Side-chain changes in a minibinder against an HTH HARE-type domain

The target is an HTH HARE-type domain-containing protein from Planctomycetota.

Target sequence: MKTTKKNTKKQTSKKQTAKKPQAAKNVPAEPAKKMSGLDAAAKVLAEAGEPMNAKAIVETALAKGYWATGGKTPQGTLHAAMSREIVAKQDKSRFRKAARGMFELNR

Starting design, a 94-residue minibinder: QRVSEERKEEFKERLFEFIDLAAEVFDVIDAKGLPDEYKDEFEELSDEKYDQFMEVTIESESGMDDEAMDQAFQDLEQALQILRDAYVEFQSQQ

All structures here are predicted, and every binding outcome is computed from them rather than measured.

The first step is D47M/E48D, which ranks below the starting design for predicted binding. In the binder's second helix, D47 originally forms a salt bridge with target K97 and hydrogen bonds with H79 and the G101 backbone, while E48 rests against target R100. Methionine cannot replace those polar bonds, but the variant has no reliable placement, so the cause is uncertain. The starting design remains the current lead.

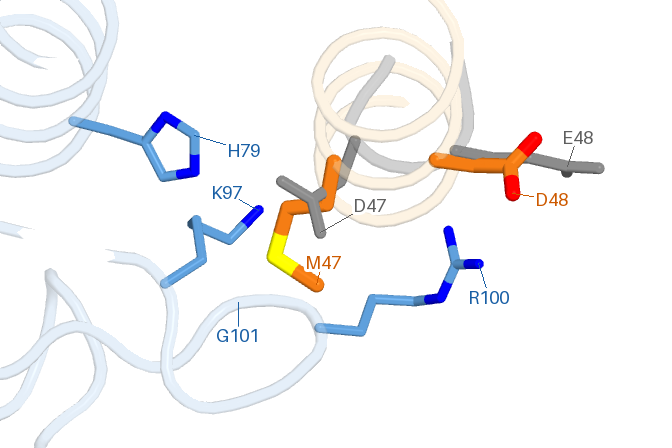
D47M/E48D laid onto the earlier pose near target H79, K97, R100 and G101, with old side chains gray, new ones orange and target residues blue. These views use one predicted model apiece and draw its polar contacts as dashes; a bond that most other predictions lack is treated as absent in the text.

The predicted outcome of L15W/D27P is a large loss of binding. In the first helix, L15 meets target V87 and D27 grazes target K72 and T73. No dependable pose emerges, though proline may disrupt the helix and tryptophan may crowd V87. Neither is kept.

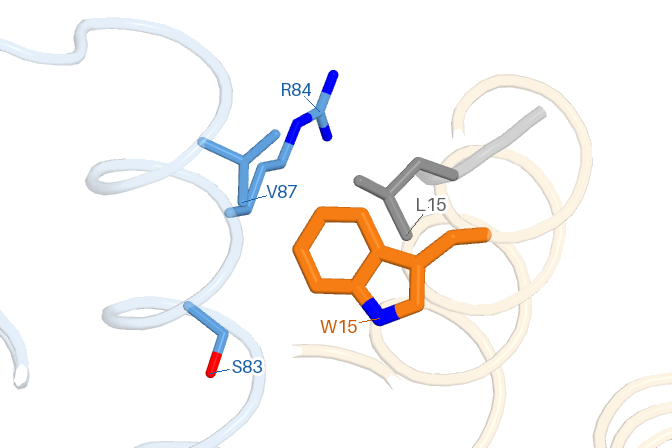
L15W near target S83, R84 and V87.

The binder is next altered by A31W/E43Y/D47W, and its modelled grip loosens sharply. A31 has no steady contact, but the other mutations replace the E43 hydrogen bond to target Q75 and the D47 polar network with bulky rings. These may not fit, although the pose is too uncertain to tell. The current lead stands.

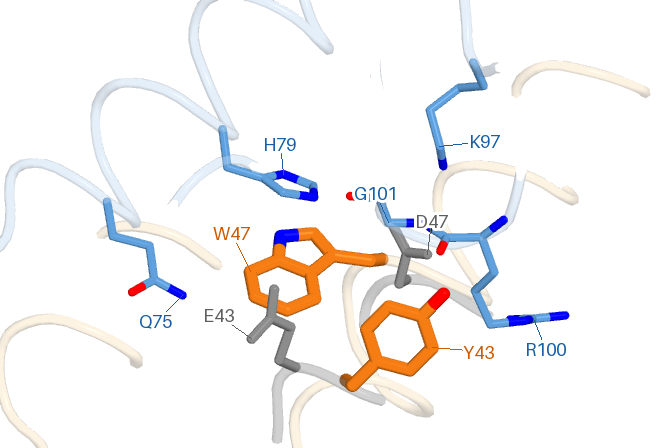
D47W/E43Y laid onto the earlier pose near target Q75, H79, K97, R100 and G101.

If the binder takes on D47M/M54V, its predicted engagement is greatly enhanced. The pose shifts: M47 lies across target Q75, G76 and H79, and V54 meets target S83, whereas M54 reached I86 and V87. Binder D51 now holds the whole polar network that D47 had, and E43 gains a hydrogen bond to the target G76 backbone. Since D47M also appears in the first step's loss, its value seems to depend on its partner, and the smaller valine may permit the new seating. This becomes the current lead.

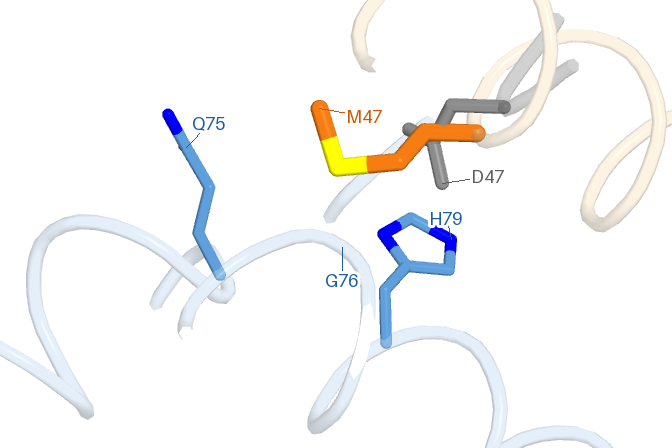
D47M, with the old binder laid onto the new pose, near target Q75, G76 and H79.

If P35D/D51H is introduced, binding is predicted to weaken greatly. P35 sits in a loop without steady target contact, whereas D51 bonds to target H79, K97 and G101. The variant cannot be placed with certainty, but losing the negative charge beside K97 is a plausible cause. Both mutations are dropped.

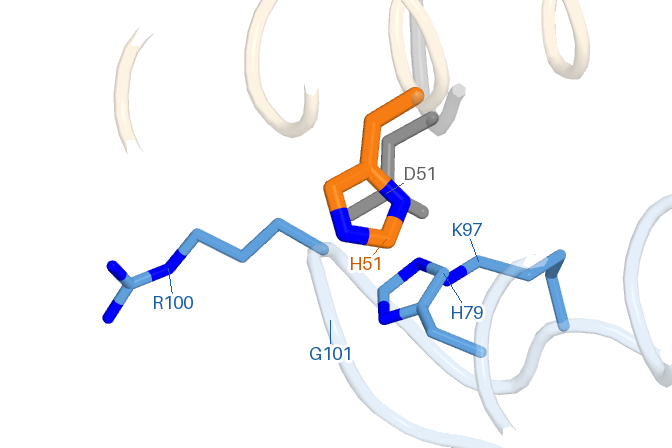
D51H laid onto the earlier pose near target H79, K97, R100 and G101.

After F26L/M47D, the binder shows a large loss in computed affinity. L26, in the first helix, loses the phenylalanine's contact with target T73. The restored D47 hydrogen-bonds to target H79 but no longer covers Q75 and G76, and E43 loses its backbone bond as the pose shifts. Both shorter side chains seem to leave this patch uncovered, and the current lead is unchanged.

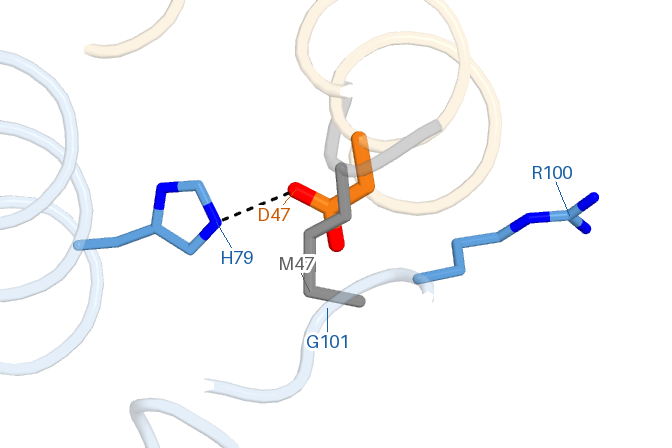
M47D, with the old binder laid onto the new pose, near target H79, R100 and G101.

Benchmarked against the current lead, F16S/E43Q ranks far lower for predicted binding. The F16 ring in the first helix spans target R84, V87 and A88, while serine only brushes R84. Q43 keeps the glutamate's contacts, which points to the uncompensated loss at position 16 as the likelier cause. The pair is discarded.

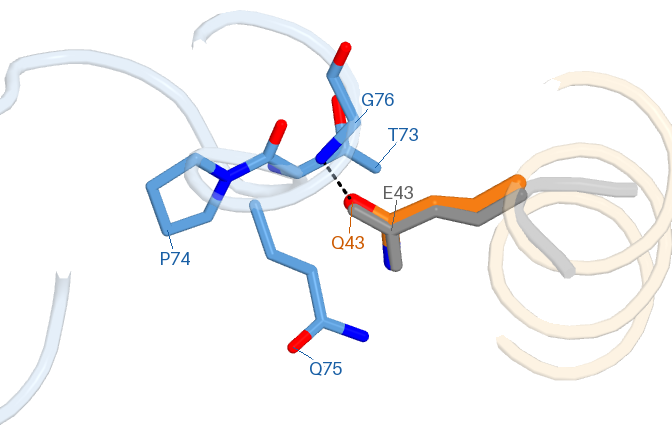
E43Q near target T73, P74, Q75 and G76.

The outcome of L15F/L34I/K39A is a predicted gain in binding. L15 by now only skims target V87, and the larger phenylalanine restores a nonpolar contact there. Loop position 34 has no steady contact before or after, and A39 gives up the lysine's contact with target T73. The pose also shifts, letting binder E55 form a salt bridge with target R100. No mutation can be credited alone, and all three enter the current lead.

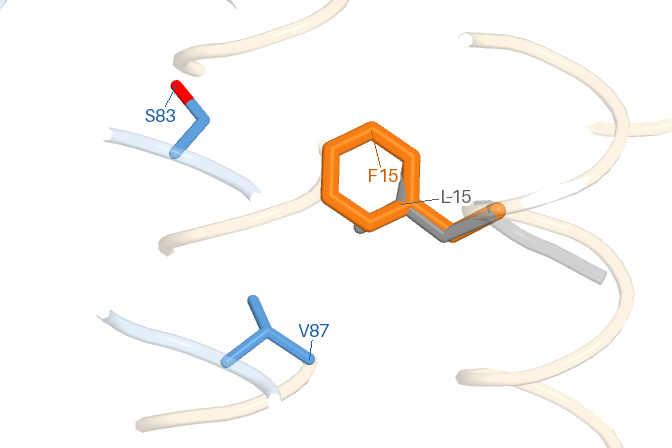
L15F near target S83 and V87.

With M47N/D51Y/T57I, the binder's modelled hold is greatly loosened. All three positions lie in the second helix: M47 covers target Q75, G76 and H79, D51 pairs with target K97, and T57 touches target V87. No trustworthy pose results, but giving up both the methionine's surface and the aspartate's charge could explain the loss. None is retained.

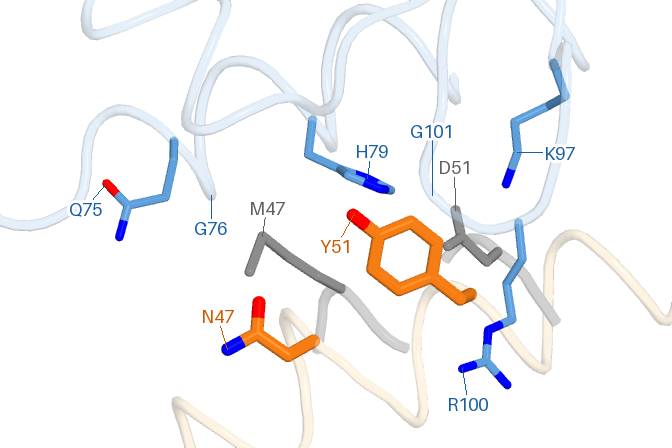
D51Y/M47N near target Q75, G76, H79, K97, R100 and G101.

If the binder takes on E43S/E55P, its engagement will likely be impaired. Serine still touches target T73 but loses Q75 and the G76 backbone bond, presumably for lack of reach. Proline removes the salt bridge to target R100 and may strain the second helix. The current lead stays.

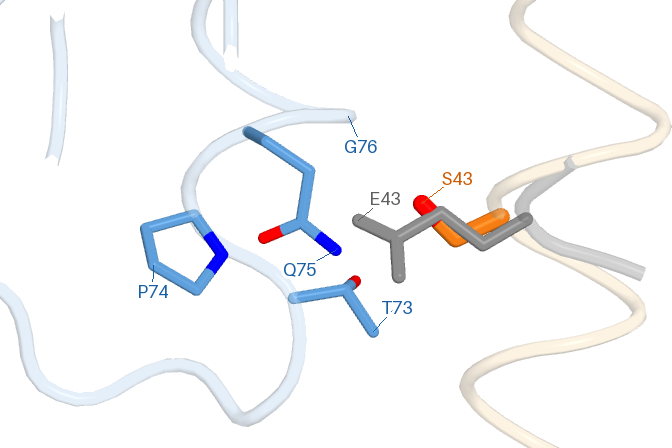
E43S near target T73, P74, Q75 and G76.

Introducing F26N/Y50W is expected to weaken binding. N26 keeps only a faint contact with target T73. In the second helix, W50 preserves the tyrosine's contacts with target H79 and A80 and adds G76. Losing the ring at 26 may outweigh that addition, or tryptophan may fit less well, and neither is carried forward.

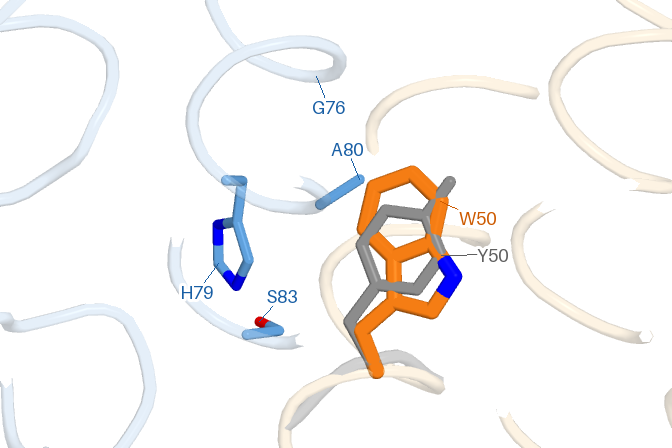
Y50W near target G76, H79, A80 and S83.

After E43L/Y50R/D51L, predicted affinity falls below that of the current lead. R50 gains a hydrogen bond to target H79, but L43 cannot make the side-chain bond to the target G76 backbone. L51 lies against target H79, K97, G101 and F103 without the aspartate's polar bonds, and binder E55 turns from R100 to K97. The new contacts apparently do not repay the lost bonds, so the variant is set aside.

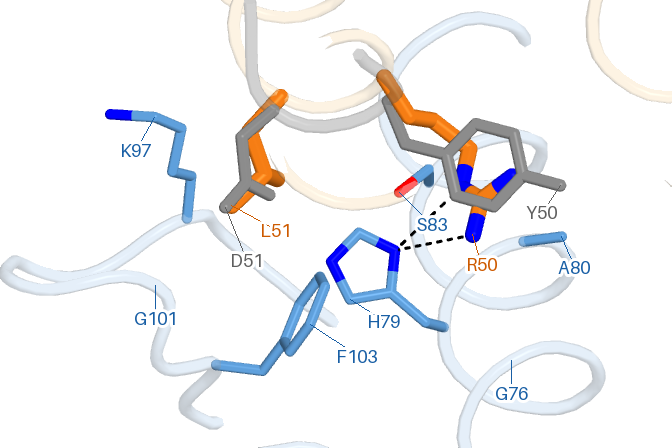
D51L/Y50R near target G76, H79, A80, S83, K97, G101 and F103.

Compared with the current lead, F15N/M47Q/T57L ranks far lower for computed binding. N15 scarcely reaches target V87, and Q47 keeps only H79 of the methionine's target partners, while L57 meets V87 as threonine did. Polar amides seem poor substitutes at these two nonpolar contacts, and the mutations are dropped.

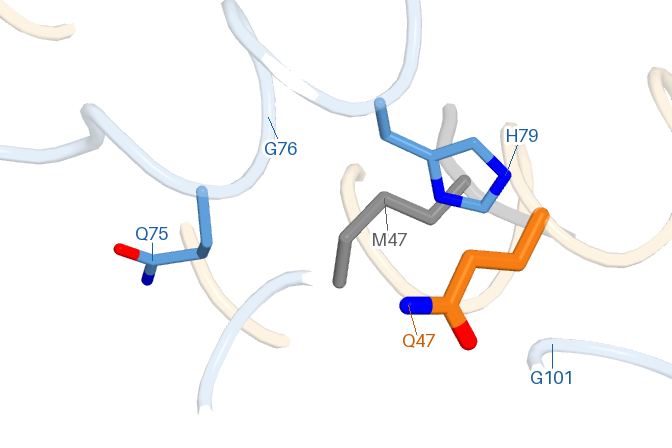
M47Q near target Q75, G76, H79 and G101.

The predicted result of F16I/I19F/Y50M is a loss of binding. I16 retains only target R84, while F19, a helical turn away, extends from R84 to A80, S83 and V87. M50 keeps the tyrosine's partners. The pose shifts and binder V54 and T57 lose target contacts, perhaps because the relocated ring pries that end away. The current lead holds.

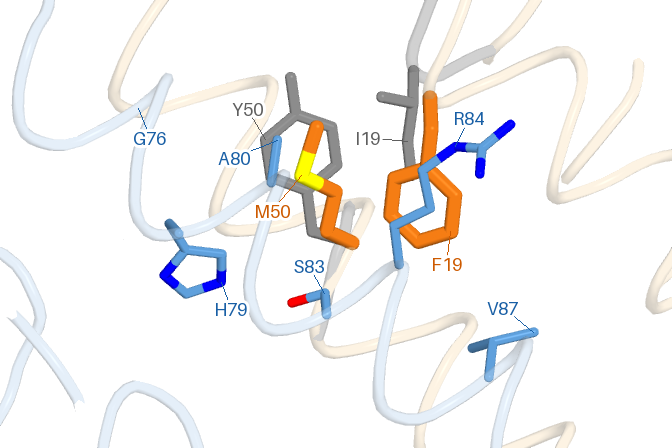
I19F/Y50M near target G76, H79, A80, S83, R84 and V87.

The binder is then altered by M47S/E55A, which loosens its predicted grip. S47 hydrogen-bonds to target H79 but leaves Q75 and G76, and A55 gives up the salt bridge to target R100. As with aspartate at 47, a bond to H79 seems not to replace the methionine's coverage. Neither mutation is kept.

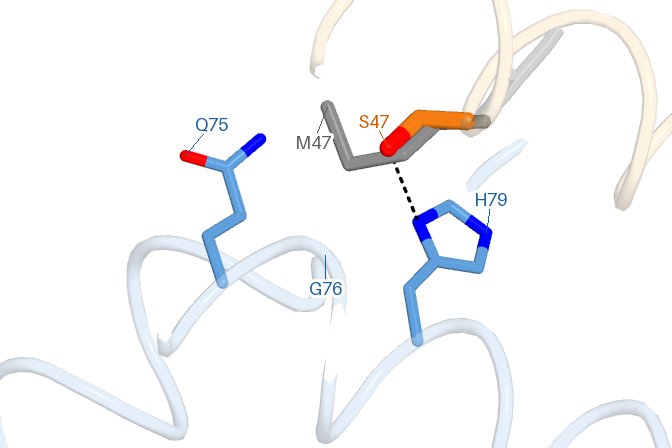
M47S near target Q75, G76 and H79.

If the binder adopts F26Y/E43Q, its engagement will likely be enhanced. Y26 extends the ring's contact from target T73 to G76 and T77. Q43, whose amide can donate hydrogen bonds as well as accept them, bonds to the backbone of both target Q75 and G76, and binder D30 gains a bond to the target K72 backbone. Both mutations appear to improve the fit where the target's loop enters a helix, though their shares are unknown. The pair joins the current lead.

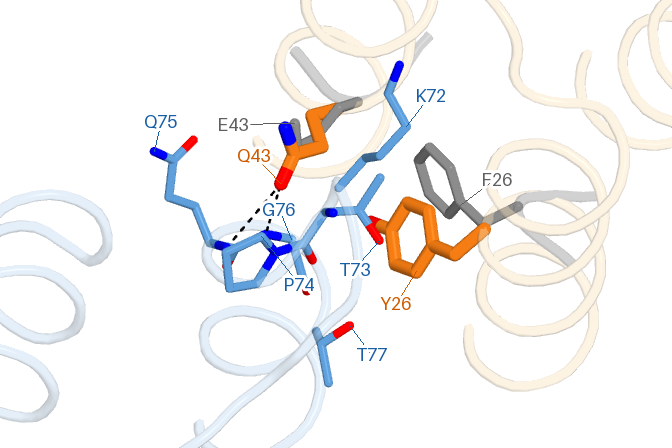
E43Q/F26Y near target K72, T73, P74, Q75, G76 and T77.

If D30H/Q43N is introduced, binding is expected to weaken. H30, in the first helix, touches target K72 but loses the backbone bond. N43, one carbon shorter than glutamine, bonds to target T73 instead of the Q75 and G76 backbone, and binder Y26 loses G76 and T77. This site seems sensitive to side-chain reach, and the current lead is retained.

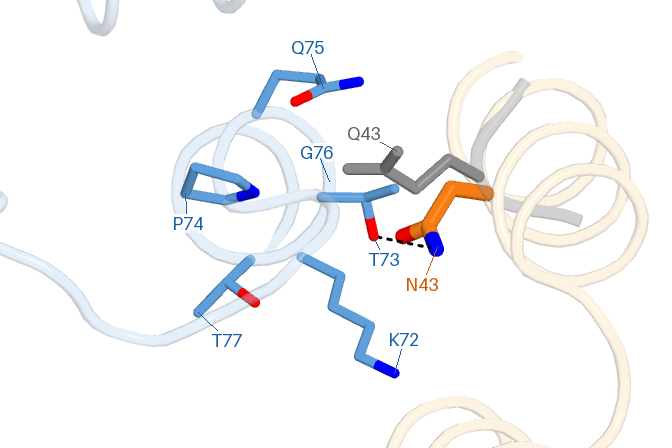
Q43N near target K72, T73, P74, Q75, G76 and T77.

After K12R/F16N/E55A, the binder shows roughly the same predicted affinity as the current lead. In the first helix, R12 only grazes target V87 and Q90, where lysine rested against V87. N16 trades the ring's contacts for a hydrogen bond to target R84, which may compensate as serine did not. A55 loses the R100 salt bridge, suggesting that it is dispensable and that M47S drove the loss seen with M47S/E55A. The mutations are not adopted.

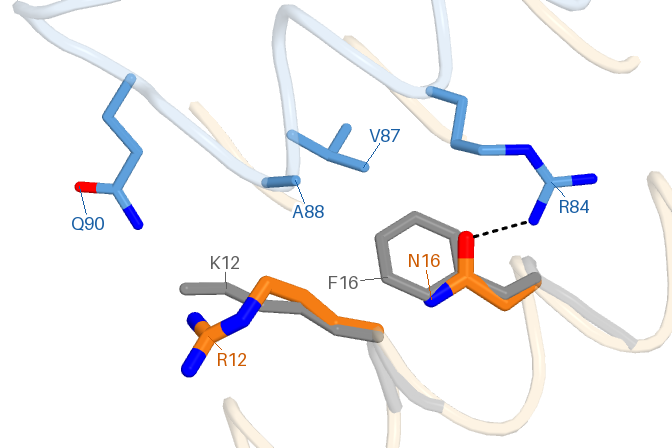
F16N/K12R near target R84, V87, A88 and Q90.

The best design overall carries L15F/F26Y/L34I/K39A/E43Q/D47M/M54V. It ranks far above the start for predicted binding, and its interface is modelled with confidence.

Final design: QRVSEERKEEFKERFFEFIDLAAEVYDVIDAKGIPDEYADEFQELSMEKYDQFVEVTIESESGMDDEAMDQAFQDLEQALQILRDAYVEFQSQQ

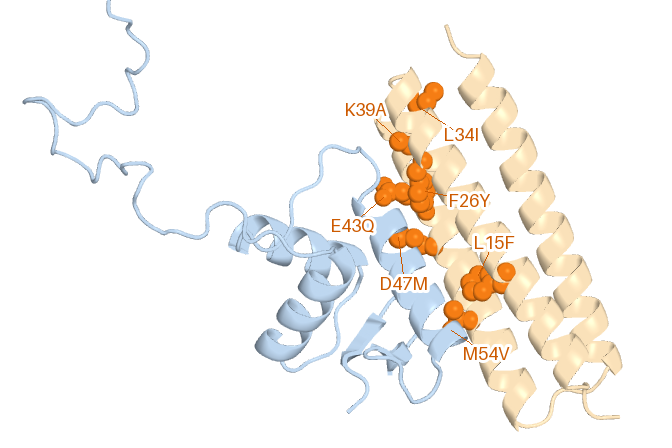
The final complex, with the target pale blue, the binder pale orange and side chains that differ from the start as orange spheres.

Bearing in mind that these mutations come in groups, the predictions favor a binder that covers three neighboring patches of the target. At target G71 to T77, they favor an aromatic residue at binder position 26, preferably tyrosine, with backbone hydrogen bonds from D30 and Q43. Around target H79, they favor methionine at 47 reaching to Q75 and G76, tyrosine at 50, and aspartate at 51 to engage H79, K97 and G101. Along target S83 to A88, they favor phenylalanine at 15 against V87, a compact valine at 54, and either phenylalanine or a hydrogen-bonding asparagine at 16, with D20 paired to R84 in the best design. The salt bridge from binder E55 to target R100 appears optional. The predictions disfavor polar replacements for M47, loss of the charge at 51, loss of the ring at 26, shorter side chains at 43, and prolines within the binder's helices.